# Side-chain changes at a nanobody interface with Lsr2

The site considered here, on an Lsr2 protein from Streptosporangiales, posed a mixed chemical problem. Leucine and methionine side chains lay among charged residues and exposed backbone, so a binder had to cover nonpolar surface while accommodating polar groups. Every structure and binding outcome below was computed, and none came from measurement.

Target sequence: MANQPLYTLIDGEPVLSHEAVALLIDMPPETVRAEWQRQAAQGEPGMTLPDSWVKRGKRIRKEVAAALGHEPGMKEAVDHLAAKARAS

Starting nanobody (VHH): EVQLVESGGGLVQPGGSLRLSCAASGFTFDWFYSIGWVRRAPGKGEELVARISLDTGRTSYADSVKGRFTISADISKNTAYLQMNSLRVEDTAVYYCARYPPRVPGVPDPPDYWGQGTLVTVSS

Modelled complex:
């Protein structure tokens, strides 16, 4: 029915759903959710990103920058990637 | 291993200035993170003094330091800074650098890594 938003803004900063993170690192959303559930079960603080995910995010950031013609922020990149996914 | 190493603390007179540095290793500054400075005075709780988003560059400050402290980050040096001007005796504390992971709905916003701290003493 109604979908959860990909992100919300708190004080101008995005709060990202696991789907939004998945777009930013080009991974299945269930993989992101499963990893964060694993971290929570282990009592780990926050929602830490594995190094390999950060590396994937750097690649995605470059691709979005090339498509937009400027360096994006995370909010802008999520919007772009979500629109791209809908058009395919 | 993620590490945050603070430096630049010391003894300074009221009205003076100090600049703290926070050198990061084991990860690179990236848009997923923000960096904050948290201070703890003897016998008092923690106070988030300043925070900078590595995504947006937005900064936020505790009311007690607005107009006097400035947080910044140098991505190329993997280092964050806290410029402290017009220091007061009540600014005396151990200052810790902290990394914040991405904000996620329904999850508290705690840092996931802390440094060892650097002592700032403001005394006449």
């Amino acid at each position: 029915m109604a979908n959860q938003p990909l992100y919300t803004l708190i004080d101008g900063e995005p709060v990202l759903s696991h789907e939004a993170v998945a777009l930013l690192i080009d991974m299945p959303p269930e993989t992101v959710r499963a990893e964060w559930q694993r971290q929570a079960a282990q009592g780990e603080p926050g929602m830490t990103l594995p190094d390999s995910w950060v590396k994937r995010g750097k690649r995605i950031r470059k691709e979005v920058a090339a498509a937009l013609g400027h360096e994006p922020g995370m909010k802008e990149a999520v919007d772009h990637l979500a629109a791209k996914a809908r058009a395919s | 291993e993620v590490q945050l190493v603070e430096s630049g603390g010391g003894l300074v007179q009221p009205g003076g200035s100090l600049r703290l540095s926070c050198a990061a290793s084991g990860f690179t500054f990236d848009w997923f993170y923000s960096i904050g400075w948290v201070r703890r005075a003897p016998g008092k709780g923690e106070e988030l003094v300043a925070r900078i988003s590595l995504d947006t560059g937005r900064t936020s400050y505790a009311d007690s330091v607005k107009g006097r402290f400035t947080i910044s980050a140098d991505i190329s040096k993997n280092t964050a800074y806290l410029q402290m001007n017009s220091l007061r005796v009540e600014d005396t504390a151990v200052y810790y650098c902290a990394r914040y992971p991405p904000r996620v709905p329904g999850v508290p916003d705690p840092p996931d890594y802390w440094g060892q701290g650097t002592l700032v003493t403001v005394s006449s």

Residues are numbered sequentially along each chain, not by an antibody scheme, and belong to the binder unless marked as target. Initially, CDR1 lay against target L24, L49 and M74, CDR2 gathered around target E13, and CDR3 spanned target V15–S17 and G46–L49. Each round modified the current lead, beginning with this nanobody.

## 1. D55→K/V104→L

D55 in CDR2 hydrogen-bonded to the target M74 backbone, close to the like charge of target E13, while V104 in CDR3 touched target W36 and M47. The predicted effect of D55→K/V104→L was a large reduction in binding, and the start remained the current lead.

K55 still touched target M74 but lost the hydrogen bond, and L104 met target L16, V21 and M47. The lost bond may have outweighed any relief of repulsion, although neither change was isolated.

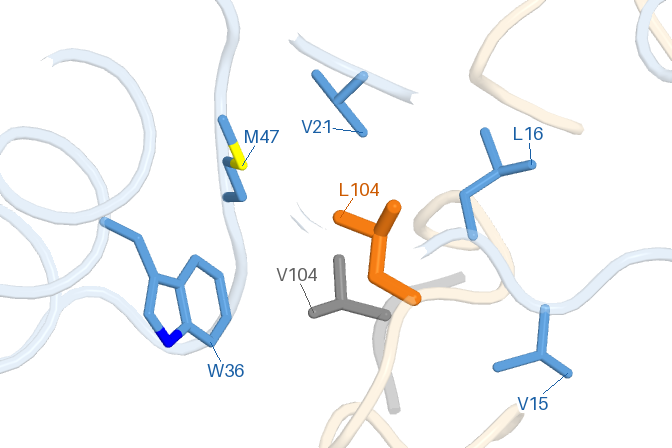
V104→L with target L16, V21, W36 and M47, showing the old side chain in gray, the new in orange and target residues in blue. The close-ups each come from a single predicted structure, whose polar contacts are dashed; some don't hold up in repeat predictions, and the text doesn't count them.

## 2. W31→D/F32→L

In CDR1, W31 lay against target L24, R61, P72–M74 and A77, and F32 against target L24, I25, L49 and M74. The W31→D/F32→L variant was expected to bind far less tightly than the current lead and was dropped.

The complex could not be modelled reliably, leaving the new contacts unknown. A small carboxylate and a leucine were plausibly poor substitutes for two rings on a largely nonpolar surface.

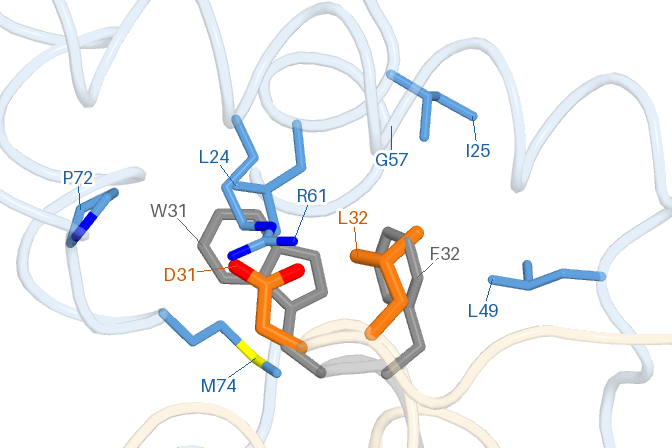
W31→D/F32→L with target L24, L49, R61 and M74.

## 3. R58→S

R58 in CDR2 touched target G12 and formed a salt bridge with target E13. In the modelled complex, R58→S bound about as favorably as the current lead, which was retained.

S58 hydrogen-bonded to target E13, suggesting that a neutral donor could stand in for the ion pair.

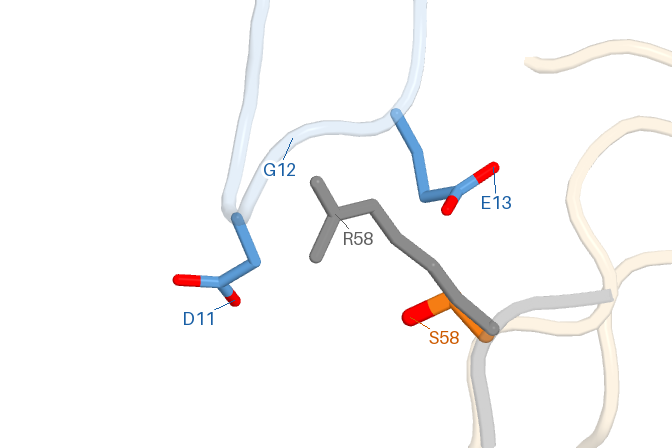
R58→S with target D11, G12 and E13.

## 4. D30→N/D55→N

D30 in CDR1 only grazed target V54, K58 and R61, whereas D55 held the target M74 backbone. Compared with the current lead, D30→N/D55→N produced looser predicted binding and was not kept.

N55 preserved the backbone bond and added one to target E13, while N30 skimmed only target V54. Removing negative charge near target K58 and R61 may have cost some attraction, but this round could not separate the changes.

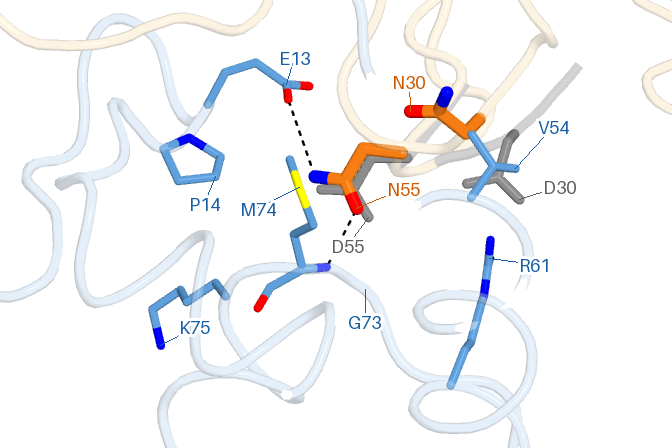
D30→N/D55→N with target E13, V54, R61 and M74.

## 5. W31→R/F32→M

W31 and F32 together covered the patch around target L24 and M74. The modelled grip of W31→R/F32→M was looser than that of the current lead, so both rings stayed.

R31 formed a salt bridge with target E71 and touched target M74, and M32 met target L49 and M74. Neither reached target L24, and the ion pair apparently did not repay the lost nonpolar coverage.

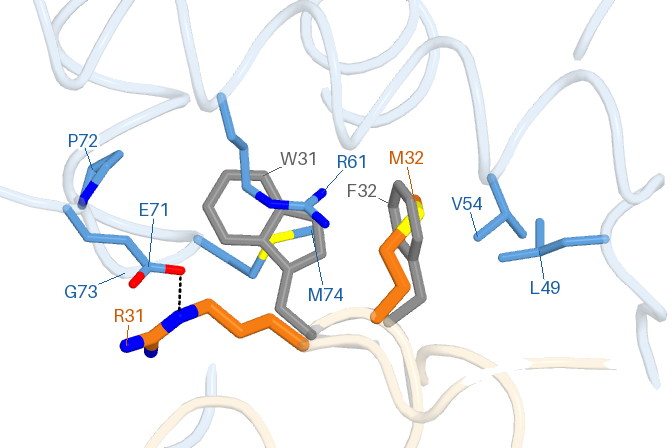
W31→R/F32→M with target L49, R61, E71 and M74.

## 6. D55→V/P102→F

D55 sat against target G73 and M74, and P102 in CDR3 rested on target L49. Introduced together, D55→V/P102→F severely compromised predicted affinity and were discarded.

No dependable arrangement of the complex emerged, so contacts could not explain the result. Valine's inability to form side-chain hydrogen bonds and phenylalanine's bulk were both possible causes.

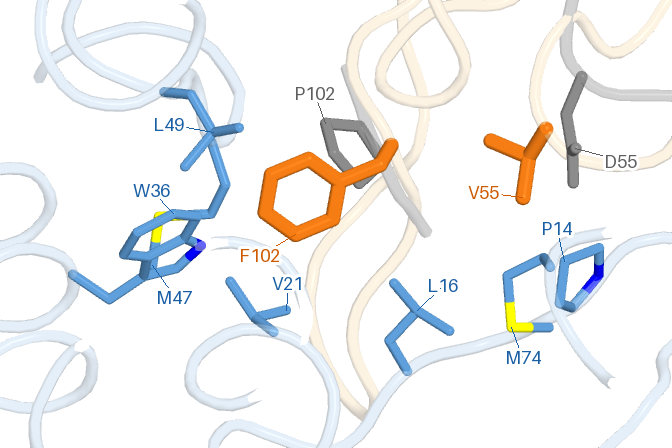
D55→V/P102→F with target P14, L16, L49 and M74.

## 7. V107→Q

V107 in CDR3 had no persistent contact with the target. V107→Q did essentially nothing to computed binding and was not adopted.

Q107 likewise found no regular partner, as might be expected of a solvent-facing position. The backbone hydrogen bond between R103 and target L16 disappeared without evident cost.

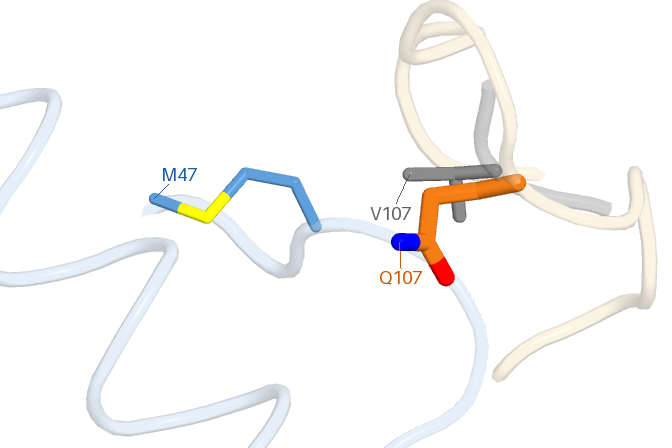
V107→Q with target M47.

## 8. T28→Q/F32→Y

T28 in CDR1 hydrogen-bonded to target K58, and F32 contacted target L24, I25, L49 and M74. T28→Q/F32→Y was expected to bind about as well as the current lead, which stayed in place.

Q28 touched target V54 and hydrogen-bonded to target D51, while Y32 kept only target L49. New hydrogen bonds from Y33 to target L49 and from R99 to target M47 and T48 may have offset the reduced packing.

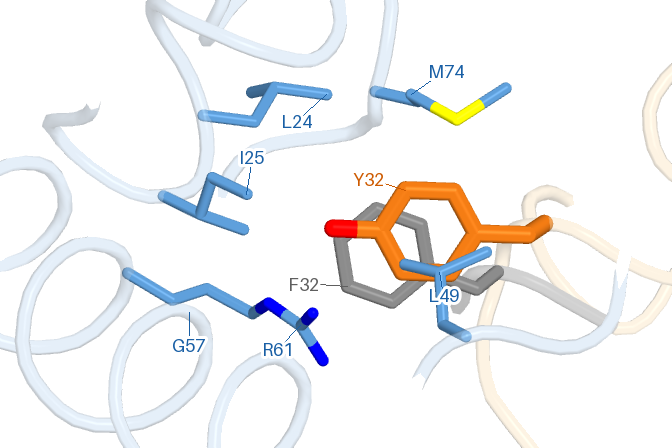
F32→Y with target L24, I25, L49 and M74.

## 9. D30→M/F32→V

D30 lay at the fringe of the interface near target K58, and F32 reached target L24 and I25. In the computed complex, D30→M/F32→V bound less favorably than the current lead and was set aside.

M30 gained contact with target L49 and V54, but V32 retained only target L49 and M74. The smaller side chain at 32, the lost charge at 30, or both could have been responsible.

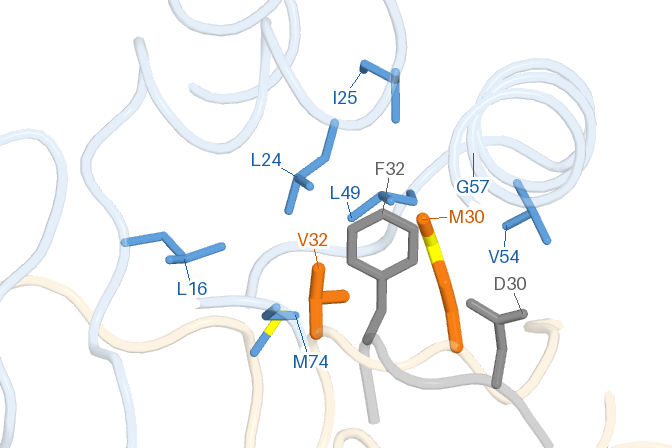
D30→M/F32→V with target L24, I25, L49, V54 and M74.

## 10. T28→D

T28 offered a neutral hydrogen bond to the positively charged target K58. T28→D produced tighter predicted binding, and the variant became the current lead.

D28 lay against target K58 and formed a salt bridge with it, while P110 gained contact with target G46. Pairing the lysine with a full negative charge was the likely benefit.

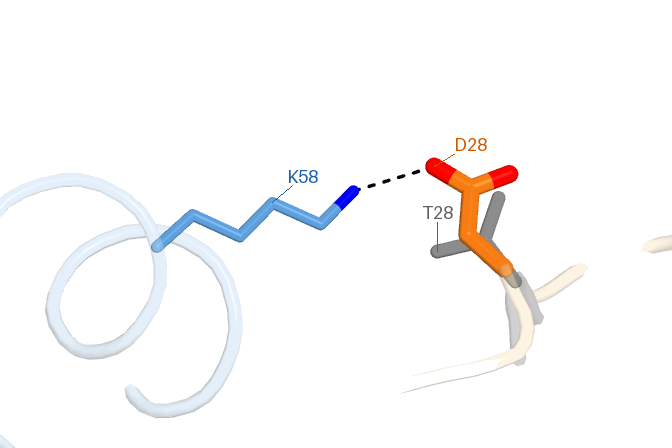
T28→D with target K58.

## 11. D55→E

D55 touched target G73 and M74 and bonded to the latter's backbone, near target E13. With D55→E, the predicted grip was far looser than before, and aspartate was retained.

E55 made the same contacts, and only the packing of T56 against target E13 was lost, which hardly explained so large an effect. Since the charge was unchanged, the extra methylene may have strained a closely spaced site.

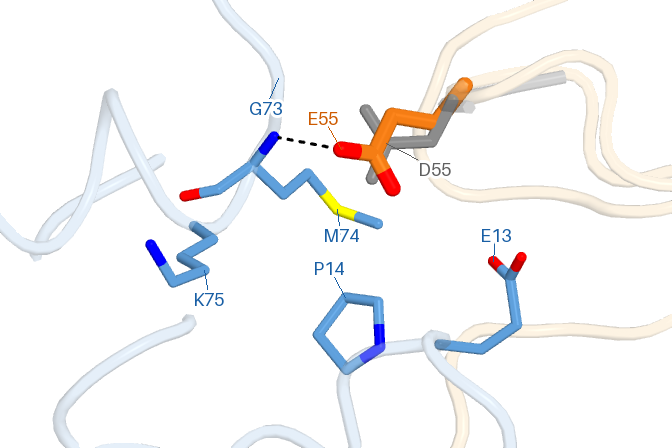
D55→E with target E13, G73 and M74.

## 12. P102→V/P105→L

In CDR3, P102 touched target L49, and P105 touched target V15 and L16. Introducing P102→V/P105→L greatly improved predicted affinity, and both changes joined D28 in the current lead.

V102 met target L16 and M74. L105 lay along target V15–S17 and formed a backbone-to-backbone hydrogen bond with target L16, and V107 gained contact with target W36. Proline lacks an amide hydrogen, so its replacement plausibly let the loop pair better with the target strand, though neither change could be credited alone.

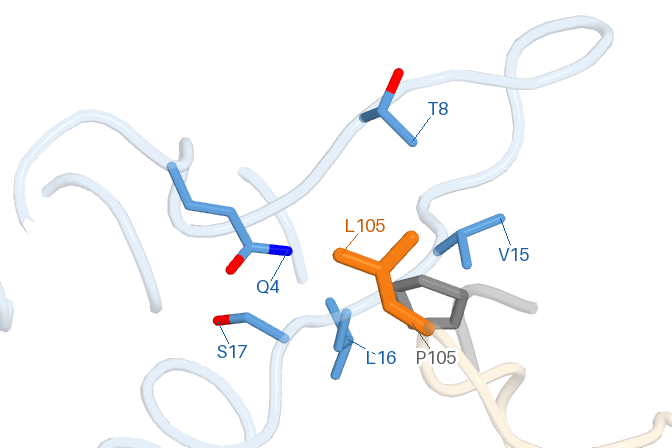
P105→L with target V15, L16 and S17.

## 13. D55→N

D55 still bonded to the target M74 backbone beside target E13. D55→N left predicted binding essentially unchanged and was not carried forward.

N55 kept that bond and gained one to target E13, while R58 lost its salt bridge. Size and hydrogen bonding therefore seemed more important here than charge. The result also cast suspicion on D30→N in round 4, albeit in a different background.

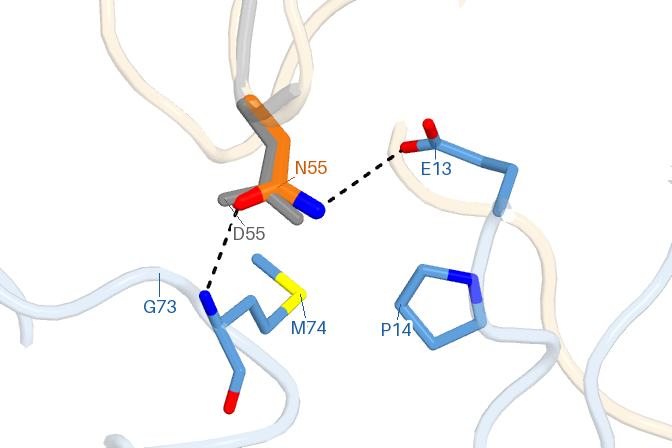
D55→N with target E13, P14 and M74.

## 14. R58→Y

R58 hydrogen-bonded to the target D11 backbone, touched target G12 and paired with target E13. R58→Y was expected to bind about as tightly as the current lead and did not replace it.

Y58 rested against target D11 and E13 with neither polar bond. Together with the serine result, this suggested a tolerant position.

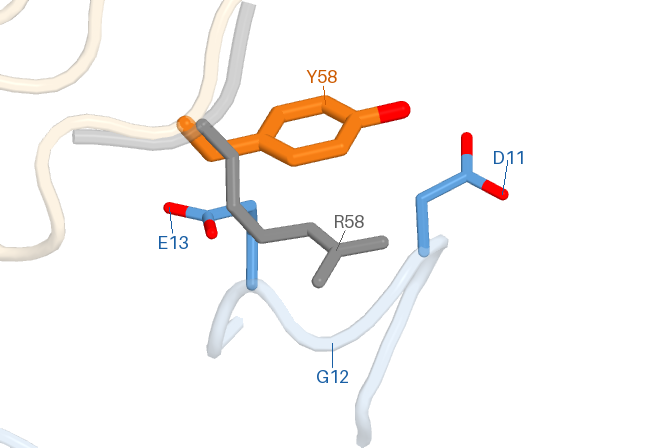
R58→Y with target D11, G12 and E13.

## 15. Y33→W/D55→M

Y33 in CDR1 only brushed target L49 and V54, while D55 engaged the target M74 backbone. As modelled, Y33→W/D55→M bound far less favorably than the current lead and was rejected.

W33 settled against target L49 and V54, but neighboring F32 lost target L24 and M74. M55 touched target P14 and M74 without the hydrogen bond. Either that missing bond or displacement of F32 could have outweighed the added packing.

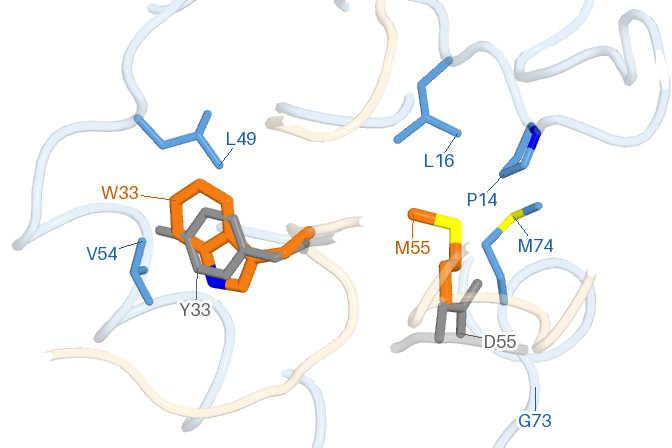
Y33→W/D55→M with target P14, L49, V54 and M74.

## 16. D55→Y/P101→L

D55 bonded to target M74, and P101 in CDR3 made marginal contact with target M47 and L49. Relative to the current lead, D55→Y/P101→L produced much looser computed binding and was dropped.

L101 reached target W36, M47 and L49, and Y55 met target P14 and M74. However, the backbone bond vanished, as did the contacts of T56 with target E13. A bulky residue at 55 probably disturbed CDR2, although a cost from L101 was not excluded.

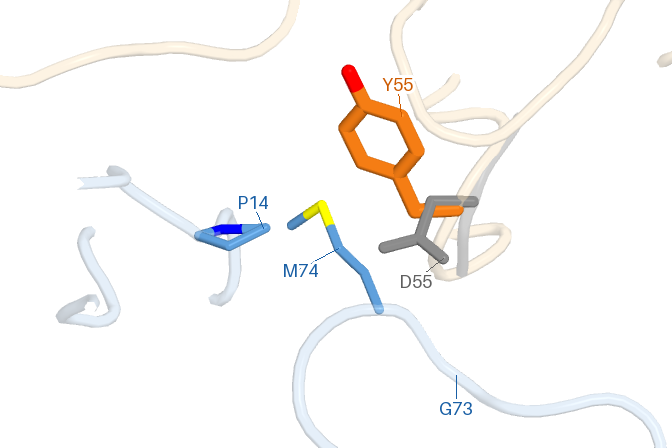
D55→Y with target P14, G73 and M74.

## 17. V104→D/L105→A

V104 touched target H18, and L105 ran along target V15–S17. The predicted grip of V104→D/L105→A was far looser, leaving the current lead unchanged.

D104 lay against target W36, while A105 scarcely reached target V15 and lacked the backbone bond. Since alanine also has an amide hydrogen, leucine's side chain may have been needed to seat the loop. Placing a carboxylate against an aromatic ring may also have contributed.

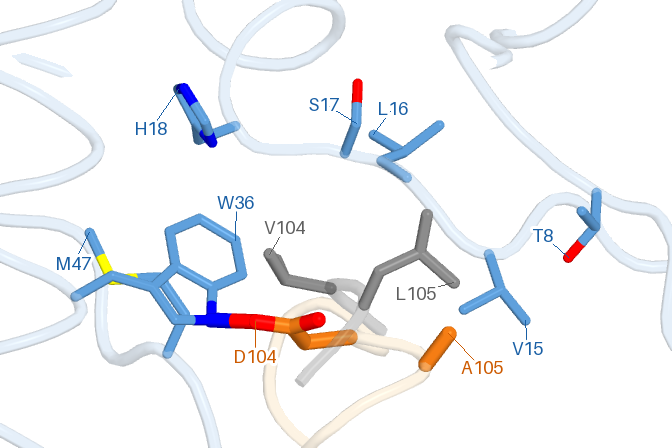
V104→D/L105→A with target V15, L16, H18 and W36.

## 18. D112→L

D112 in CDR3 made only glancing contact with target T48. Introduced into the current lead, D112→L compromised predicted affinity and was not kept.

L112 touched target P45, but F32 lost target V54 and G57, and V102 lost target L16. These scattered losses suggested that aspartate helped maintain the loop's shape or the binder's orientation.

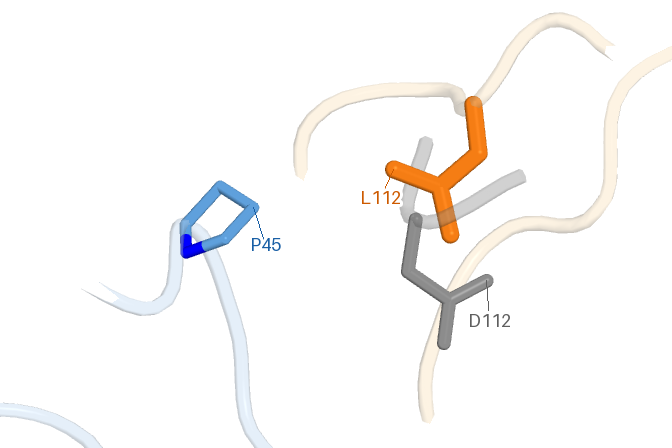
D112→L with target P45, the old binder laid onto the new pose.

## The resulting design and what the predictions favored

The best design carried T28→D/P102→V/P105→L. Its interface was modelled with confidence, and it was predicted to bind far better than the start.

Final sequence: EVQLVESGGGLVQPGGSLRLSCAASGFDFDWFYSIGWVRRAPGKGEELVARISLDTGRTSYADSVKGRFTISADISKNTAYLQMNSLRVEDTAVYYCARYPVRVLGVPDPPDYWGQGTLVTVSS

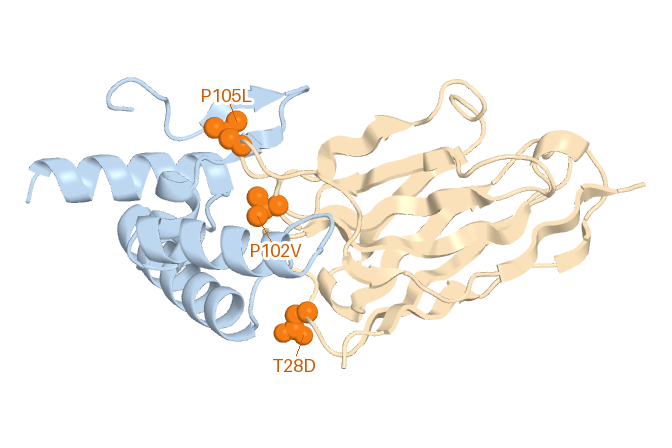
The whole final complex, with the target pale blue, the binder pale orange and side chains that differ from the start as orange spheres.

In CDR1, the predictions favored a carboxylate at 28 facing target K58, and aromatic residues at 31 and 32 over the patch around target L24 and M74. In CDR3, they favored valine at 102 and leucine at 105 over prolines, combining nonpolar contact with backbone pairing to target L16. The evidence for 31, 32, 102 and 105 came only from paired changes.

In CDR2, the predictions favored a short polar residue at 55, aspartate or asparagine, bonded to the target M74 backbone, whereas position 58 accepted quite different side chains. They argued against longer or nonpolar residues at 55, against leucine at 112 and, less certainly, against removing the charge at 30 or adding one at 104. Extra nonpolar contact was not favored when it came at the expense of the backbone bond to target M74 or the aromatic cover in CDR1.